# Mutating a minibinder against an Acidimicrobiia peroxidase

The target was a peroxidase from Acidimicrobiia, possibly a single domain of it: MSADPDQRRRLEMVERYTHELVANRGAVDDELTLEMQQIFTKAEFSDLLFTICYHIGMQYVGRAMHWDDACPVPWLREAVEAAG

The starting design was a 94-residue minibinder: MSLREIAERFAEIFAEIFRELKLPKLRRVSVEEDDEKGEVRIIFEFEEPDGETARFHEIVIRELDPDDRYFELITKREGGKDILILKYKMRRRA

A model of the two together, with the target as the first chain:
């Protein structure tokens, strides 16, 4: 079952905003930000921003600490073991 | 400091923050250790998410973590309530 048009637009804008926020390192186009503010309440937009940033930040932490097993860096791993 | 101890500190910090947001009500926070996988997970359970909130999280995670390296999102029904479970995964290096 398809989402209604309003819900579909909100989901599409979440995807677009998330992409642009990451791609531009936070320098999202002002027009896109204004569109978000028209579609979402202030509380919704604030919570969405935190949610995106939480996931961005915890990826950086996981990558820096090599908790993601899928991206080992051998020289960094050896240095961490020696330091610890 | 063990991986579990780090996870417990992060869980405490983020649970406090999540309680202050207008996310669905934070029901439980826990830390789970999986010795077979060498993995520690921080688990946030939210009660009564609407389907839209779960979809927002799915979209954000799909954009940021397409290979499911760091996050897992589960939605389910328990006792007539909608539950959103958000996990952050921390794997030990061998």
């Amino acid at each position: 079952m398809s989402a209604d048009p309003d819900q579909r637009r909100r989901l599409e804008m979440v995807e677009r905003y998330t992409h642009e926020l990451v791609a531009n390192r936070g320098a999202v186009d002002d027009e896109l930000t204004l569109e978000m503010q028209q579609i979402f309440t202030k509380a919704e937009f604030s919570d969405l921003l935190f949610t995106i940033c939480y996931h961005i930040g915890m990826q950086y932490v996981g990558r820096a600490m090599h908790w993601d097993d899928a991206c080992p860096v051998p020289w960094l791993r050896e240095a961490v073991e020696a330091a610890g | 400091m063990s991986l579990r101890e780090i996870a417990e500190r992060f869980a405490e910090i983020f649970a406090e923050i999540f309680r202050e947001l207008k996310l669905p009500k934070l029901r439980r926070v826990s830390v789970e250790e999986d010795d077979e996988k060498g993995e520690v997970r921080i688990i946030f359970e939210f009660e009564e998410p609407d389907g839209e909130t779960a979809r927002f999280h799915e979209i954000v995670i799909r954009e940021l973590d397409p290979d499911d390296r760091y996050f897992e999102l589960i939605t389910k029904r328990e006792g007539g309530k909608d539950i959103l479970i958000l996990k952050y995964k921390m794997r030990r290096r061998a």

The target site was mostly helical, spanning Gln7 to Val22 and Asp47 to Met65, with an adjoining loop carrying Trp67 and Asp68. The binder met it with two helices, strands and loops. Every structure and binding change described here was computed, not measured.

Each step mutated the current lead, initially the starting design, and was compared with it.

## Step 1: Tyr88Asn

Binder Tyr88, on strand 4, hydrogen-bonded to the backbone of target Met58 and Gly62 and packed against Met58 and Trp67. The predicted binding call for Tyr88Asn was a large loss. No reliable pose emerged. Asparagine can form hydrogen bonds, but probably lacked the reach and aromatic surface to replace tyrosine.

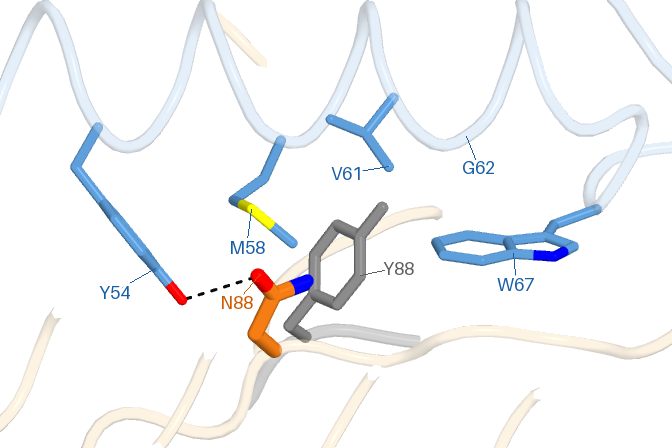
Tyr88Asn near target Met58, Gly62 and Trp67, with the old side chain gray, the new one orange and target residues blue. Only one of the repeated predictions is pictured each time, with dashes for its possible hydrogen bonds; only those that persist from model to model count as bonds in the text.

## Step 2: Arg69Ile and Leu86Ile

The binder's loop residue Arg69 lay against target Asp68, and its strand residue Leu86 against target His55. In a word, the prediction for this pair was worse. Both isoleucines kept those contacts, leaving no obvious explanation, though removing a positive charge beside an aspartate may have cost something.

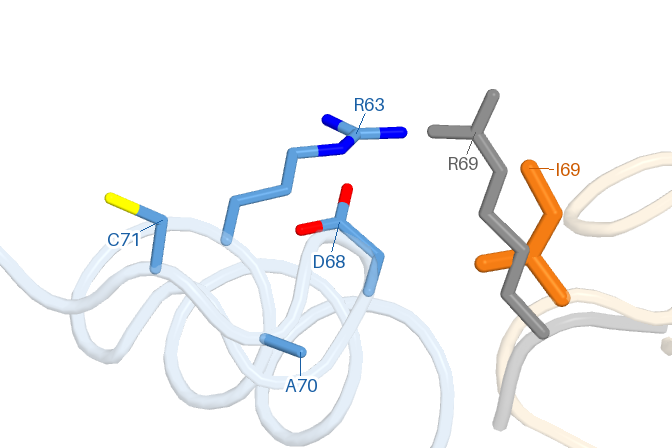
Arg69Ile near target Arg63, Asp68 and Ala70.

## Step 3: Ile6Glu

Binder Ile6, in helix 1, packed against target Trp67. The predicted affinity class for Ile6Glu was improved, and it became the current lead. Glu6 hydrogen-bonded to Trp67, whose ring NH can donate to a carboxylate. That bond may explain the gain, though helix 1 also traded other contacts, with binder Phe14 and Ile17 gaining interactions with target Tyr54.

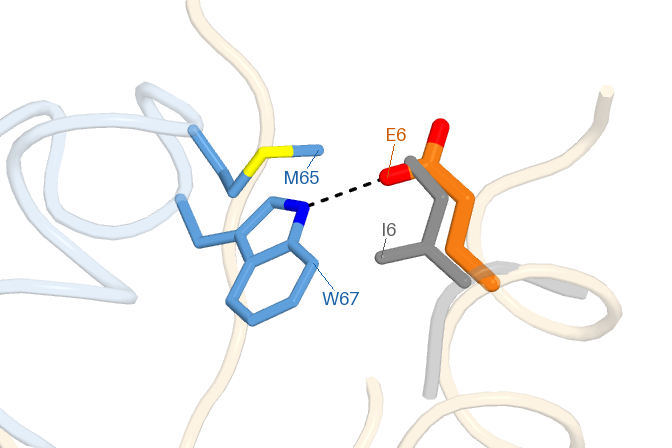
Ile6Glu beside target Met65 and Trp67, with the old binder laid onto the new pose.

## Step 4: Ile17Met and Phe56Asn

Binder Ile17 touched target Tyr54, while binder Phe56, in helix 2, rested on target Leu11, Val14, Phe40 and Leu48. The computed call was a heavy loss, and the complex could not be placed with confidence. Polar asparagine in that hydrophobic patch was the likelier culprit, although methionine may have contributed.

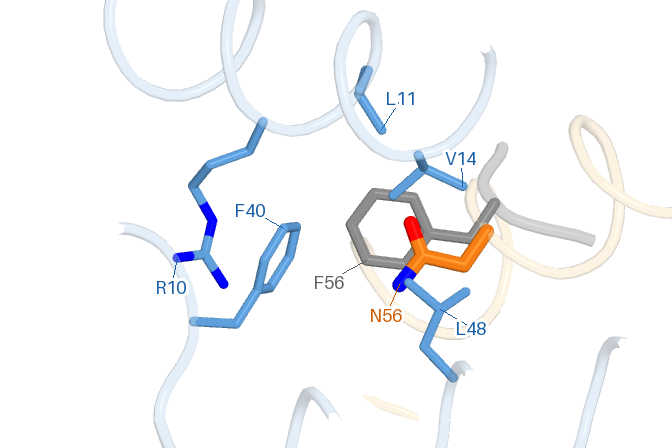
Phe56Asn among target Leu11, Val14, Phe40 and Leu48.

## Step 5: Ile59Leu and Ile61Val

In binder helix 2, Ile59 contacted target Leu11, Val14 and Glu15, and Ile61 contacted target His55. Summed up in a word, predicted binding was worse. Leu59 lost Glu15, while Val61 still reached His55. Even these conservative changes in branching and size may have loosened the fit.

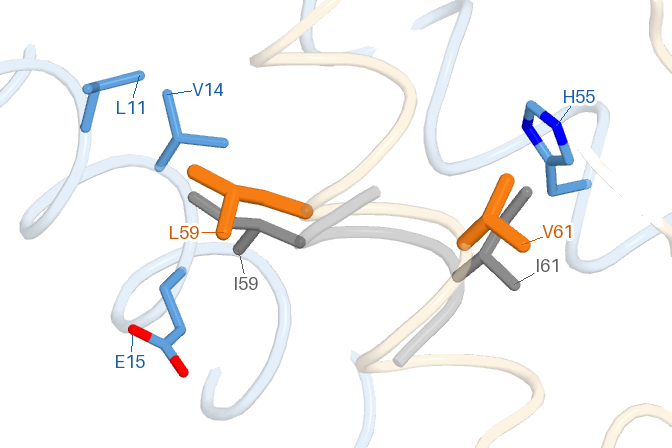
Ile59Leu and Ile61Val against target Leu11, Val14, Glu15 and His55.

## Step 6: Ile17Phe and Glu52His

Binder Ile17 sat against target Tyr54, and binder Glu52, in helix 2, formed a salt bridge with target Arg10. Predicted affinity was badly compromised. Phe17 still met Tyr54, but His52 only grazed Arg10. Losing the charge pair was a plausible cause, inseparable here from the added bulk at position 17.

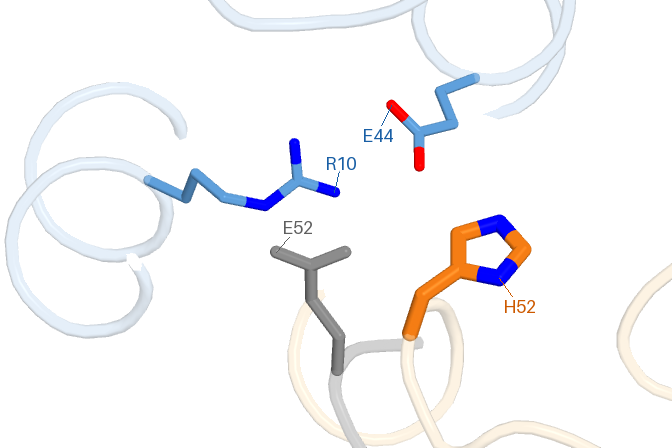
Glu52His near target Arg10 and Glu44, with the old binder laid onto the new pose.

## Step 7: Leu23Ala and Glu52Leu

The binder's loop residue Leu23 had no consistent target contact, whereas its Glu52 paired with target Arg10. The modelled binding call was a large loss. Ala23 brushed target Asp47, Leu52 lay against target Glu44, and helix 1 lost contacts with target Tyr54 and Val61. The missing salt bridge again looked relevant, since leucine cannot complement arginine's charge.

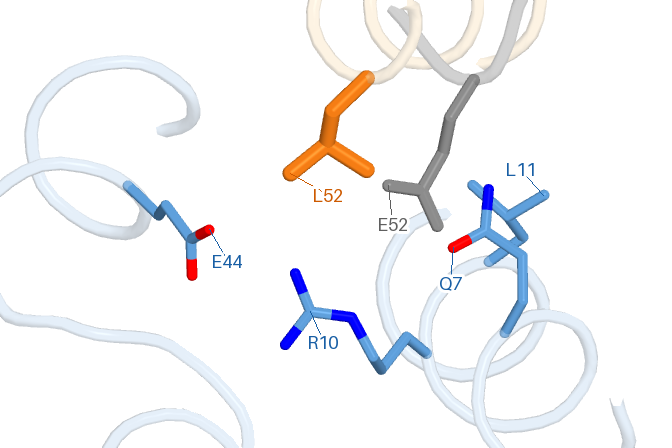
Glu52Leu near target Arg10, Leu11 and Glu44.

## Step 8: Glu52His and Leu64Tyr

Binder Glu52 bridged to target Arg10. Binder Leu64, ending helix 2, packed against target Thr18, His55 and Ile56, with a backbone hydrogen bond to Gln59. The short verdict on predicted binding was much worse. The pose was too uncertain to read, but tyrosine may have crowded the recess while histidine removed the charge pair.

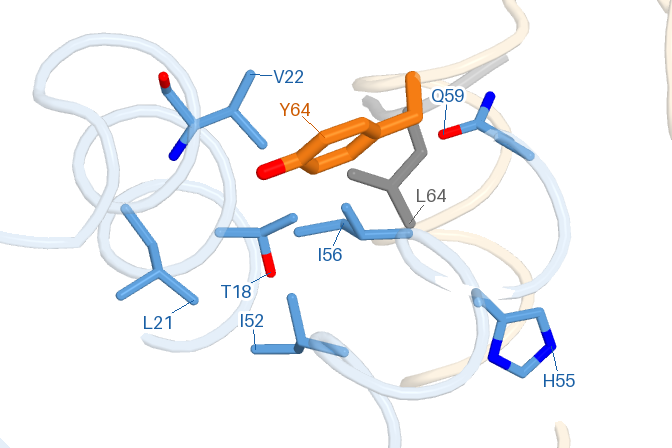
Leu64Tyr near target Thr18, His55, Ile56 and Gln59, with the variant laid onto the earlier design's pose.

## Step 9: Phe14Tyr and Tyr70Phe

Binder Phe14 packed against target Tyr54, Met58 and Val61. The binder's loop residue Tyr70 touched target Gln59 and hydrogen-bonded to Arg63 and Asp68. Computed affinity was severely compromised. Tyr14 bonded to the target's Met58 backbone but lost Val61, and Phe70 packed in place without either hydrogen bond. Adding a hydroxyl in a greasy spot or removing one from a polar spot could each have hurt.

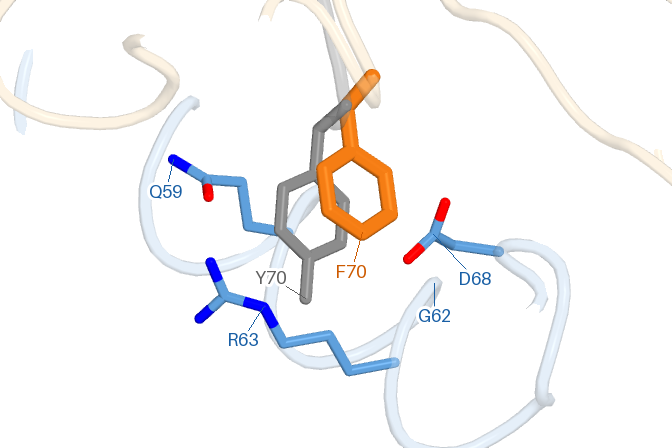
Tyr70Phe among target Gln59, Gly62, Arg63 and Asp68.

## Step 10: Phe10Val

Binder Phe10, in helix 1, covered target Val61 and Trp67. The predicted call for Phe10Val was a loss. Val10 reached only Trp67, and binder Phe14 and Ile17 also shed contacts. The large ring probably filled space that helped seat the whole helix.

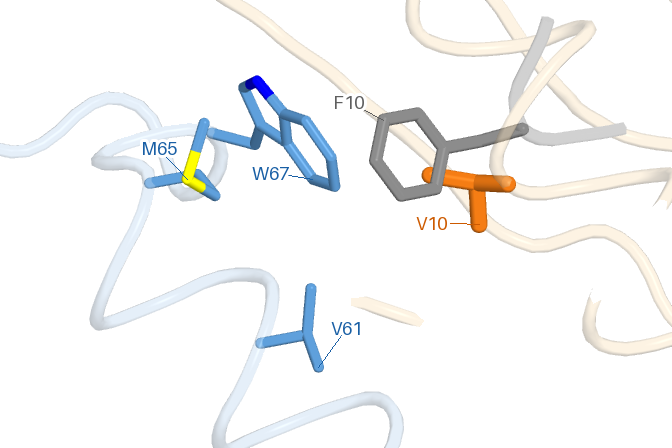
Phe10Val beside target Val61, Met65 and Trp67.

## Step 11: Phe18Leu and Val60Ile

Binder Phe18, in helix 1, touched target Tyr54 and Met58, and binder Val60, in helix 2, touched target Ile52. In a word, predicted binding was better, and both mutations joined the current lead. Leu18 kept only Tyr54, while Ile60 contacted target Val14, Ile52 and His55. Its extra carbon may have filled a gap between target helices, although neither mutation was tested alone.

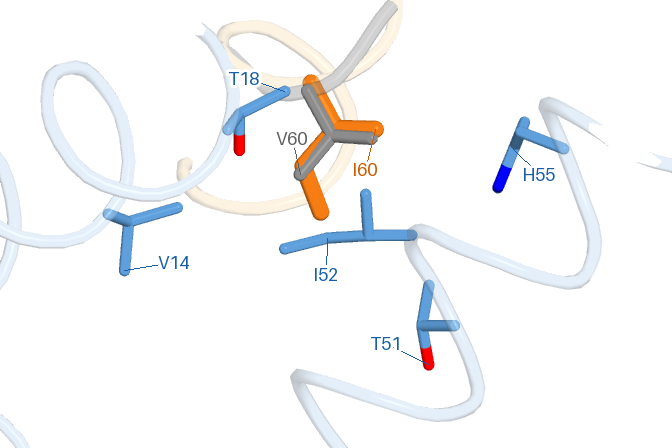
Val60Ile among target Val14, Ile52 and His55.

## Step 12: Ile17Val

Binder Ile17 no longer had a stable target contact in the current lead. The predicted affinity class for Ile17Val was essentially unaltered, so the lead stayed. Val17 touched target Tyr54, while binder Leu21 left target Asp47. This seemingly peripheral position tolerated a small trim.

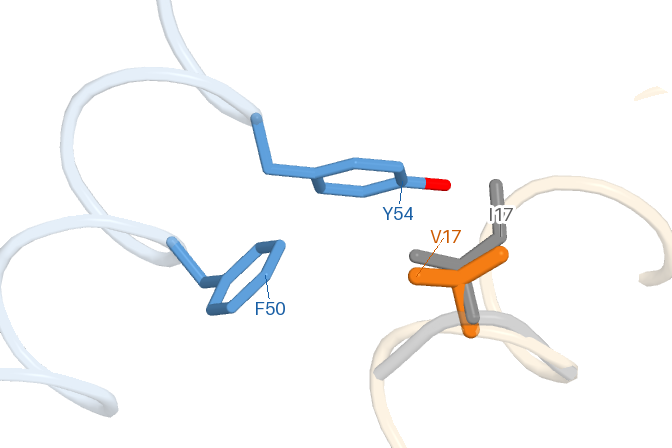
Ile17Val near target Phe50 and Tyr54.

## Step 13: Phe56Leu and Glu63Val

Binder Phe56 packed against target Leu11, Val14 and Phe40. Binder Glu63, in helix 2, touched target Thr18 and hydrogen-bonded to His19, but lay close to the like-charged Glu15. The computed call was no real change, and neither mutation was kept. Leu56 lost Phe40, and Val63 packed against Glu15, Thr18 and His19. Relief from repulsion may have offset the lost packing and hydrogen bond.

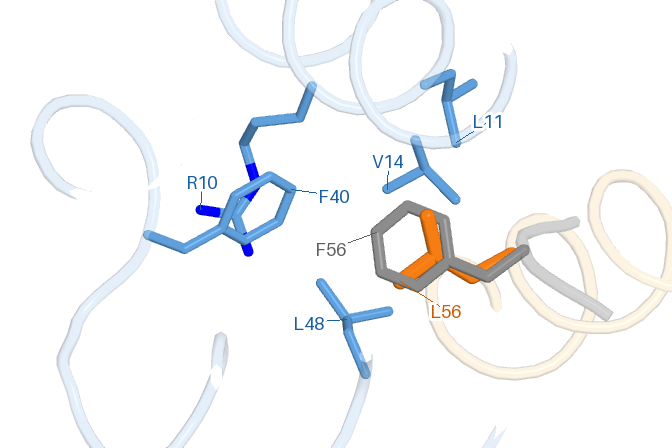
Phe56Leu near target Leu11, Val14 and Phe40.

## Step 14: Phe10Ile and Glu63Lys

Binder Phe10 lay on target Val61 and Trp67, and binder Glu63 sat by target Glu15, Thr18 and His19. Put briefly, predicted binding was far worse. Lys63 formed a salt bridge with Glu15 and reached target Trp75, but Ile10 lost Val61, as valine had. An attractive new charge pair did not ensure a gain, perhaps because the missing ring mattered more.

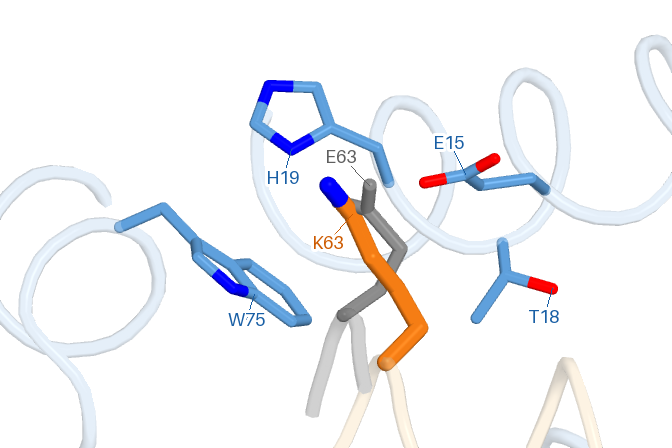
Glu63Lys near target Glu15, Thr18, His19 and Trp75.

## Step 15: Ile60Leu and Glu63Asp

Binder Ile60 contacted target Val14, Ile52 and His55, and binder Glu63 hydrogen-bonded to target His19. Expected affinity was sharply compromised. Leu60 exchanged Val14 for target Thr18 and Thr51, while Asp63 hardly reached His19. Aspartate kept the negative charge without the hydrogen bond, and leucine's different branching may have disturbed neighboring packing.

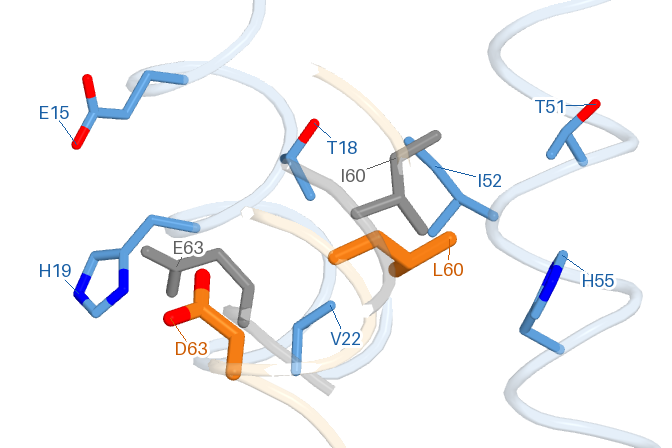
Ile60Leu and Glu63Asp near target Glu15, Thr18, His19, Ile52 and His55.

## Step 16: Phe56Leu and Arg93Tyr

Binder Phe56 contacted target Leu11, Val14 and Phe40, and binder Arg93, in the tail, formed a salt bridge with target Asp69. The predicted binding call was a loss. Leu56 again missed Phe40, and Tyr93 lay against target His66, Asp69 and Pro72. That packing apparently could not repay the lost charge pair and the smaller side chain at 56.

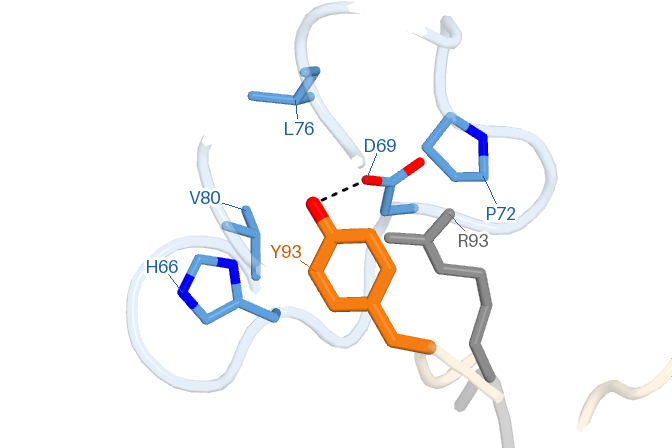
Arg93Tyr near target His66, Asp69 and Pro72.

## Step 17: Leu64Ile and Ile83Thr

Binder Leu64 packed against target Thr18, His55 and Ile56, while binder Ile83, on strand 4, made no lasting target contact. The one-word prediction was better, and the current lead took both mutations. Ile64 exchanged Thr18 for target Val22 and kept its backbone hydrogen bond to Gln59, and helix 1 regained contacts with target Tyr54. A snugger fit at 64 was plausible, but Thr83, still off the interface, could have acted indirectly.

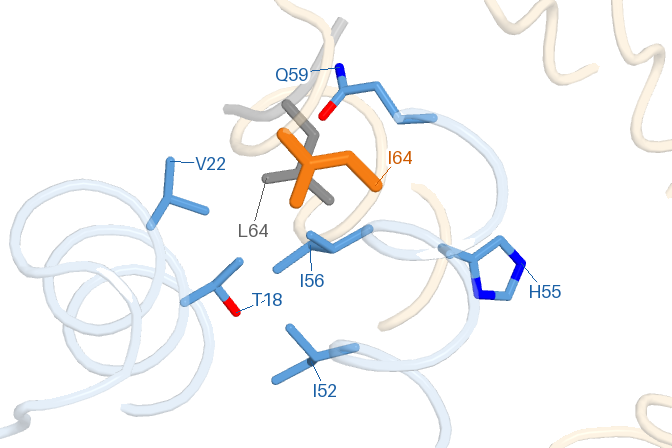
Leu64Ile among target Thr18, Val22, His55, Ile56 and Gln59.

## Step 18: Phe56Leu and Tyr70Leu

Binder Phe56 now touched target Arg10, Leu11, Val14, Phe40 and Leu48, and binder Tyr70 hydrogen-bonded to target Arg63 and Asp68. Predicted affinity was heavily compromised. Leu56 kept only Leu11 and Val14, Leu70 made neither hydrogen bond, and binder Arg69 lost a salt bridge to target Asp68. Since Phe56Leu had cost less in other pairings, suspicion fell mainly on position 70.

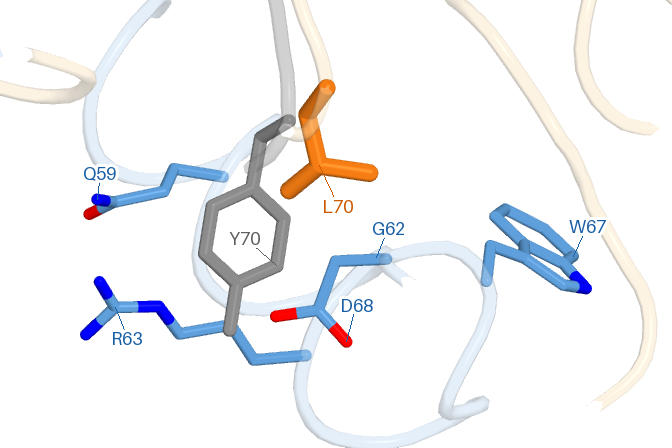
Tyr70Leu near target Gln59, Arg63, Trp67 and Asp68.

## Step 19: Phe56Leu and Glu63Val

This pair was retried on the updated lead, where binder Phe56 covered the patch around target Phe40 and binder Glu63 bonded to target His19 beside Glu15. The modelled call was little or no change, and the lead stood. Leu56 touched only target Leu11 and Val14, and Val63 touched Thr18 and His19. Reduced repulsion may again have balanced the lost contacts.

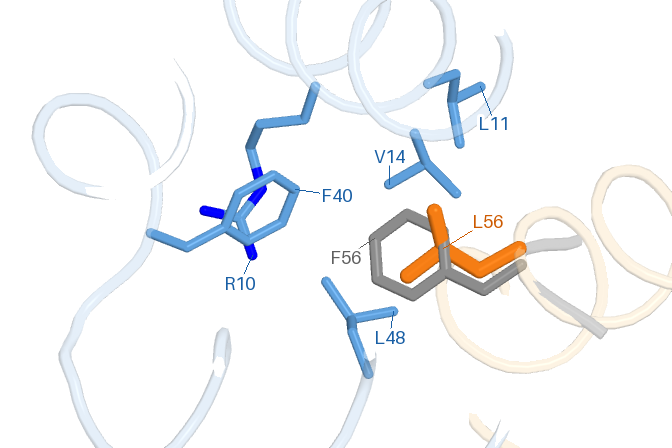
Phe56Leu near target Arg10, Leu11, Val14, Phe40 and Leu48.

## The resulting design

The best design came from step 17 and carried Ile6Glu, Phe18Leu, Val60Ile, Leu64Ile and Ile83Thr. Its modelled interface was confident, and its predicted binding was far better than the starting design's.

Its sequence was: MSLREEAERFAEIFAEILRELKLPKLRRVSVEEDDEKGEVRIIFEFEEPDGETARFHEIIIREIDPDDRYFELITKREGGKDTLILKYKMRRRA

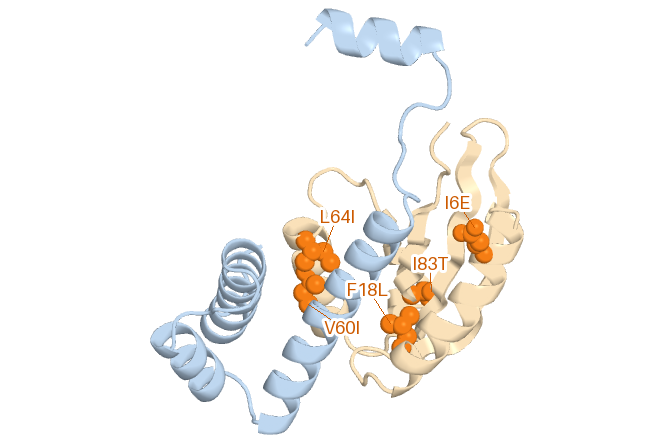
The final complex, with the target pale blue, the binder pale orange and side chains that differ from the start as orange spheres.

## What this target wants from a binder

Around target Met58, Val61 and Trp67, the predictions favored aromatic side chains, notably binder Phe10 and Tyr88, with Glu6 hydrogen-bonding to Trp67. These three preferences had the cleanest evidence, coming from single mutations.

Along binder helix 2, they favored closely fitted hydrophobic residues: phenylalanine at 56 over target Leu11, Val14 and Phe40, and isoleucines at 59, 60, 61 and 64 against the surface formed by target Val14, Val22, Ile52 and His55. Leucine at 56 broke even only alongside Val63, and binder position 17 accepted valine.

At the polar edges, they favored binder Glu52 opposite target Arg10 and binder Tyr70 bonding to target Arg63 and Asp68, and more tentatively binder Arg69 and Arg93 near the target's acidic loop. Every variant replacing Glu52 or Tyr70 was predicted to bind far worse, although each carried a second mutation.

The predictions argued against removing those polar partners, shrinking the rings at binder positions 10 and 88, or introducing a small polar residue at 56 or a bulky ring at 64. Even exchanges between leucine and isoleucine could not be assumed neutral.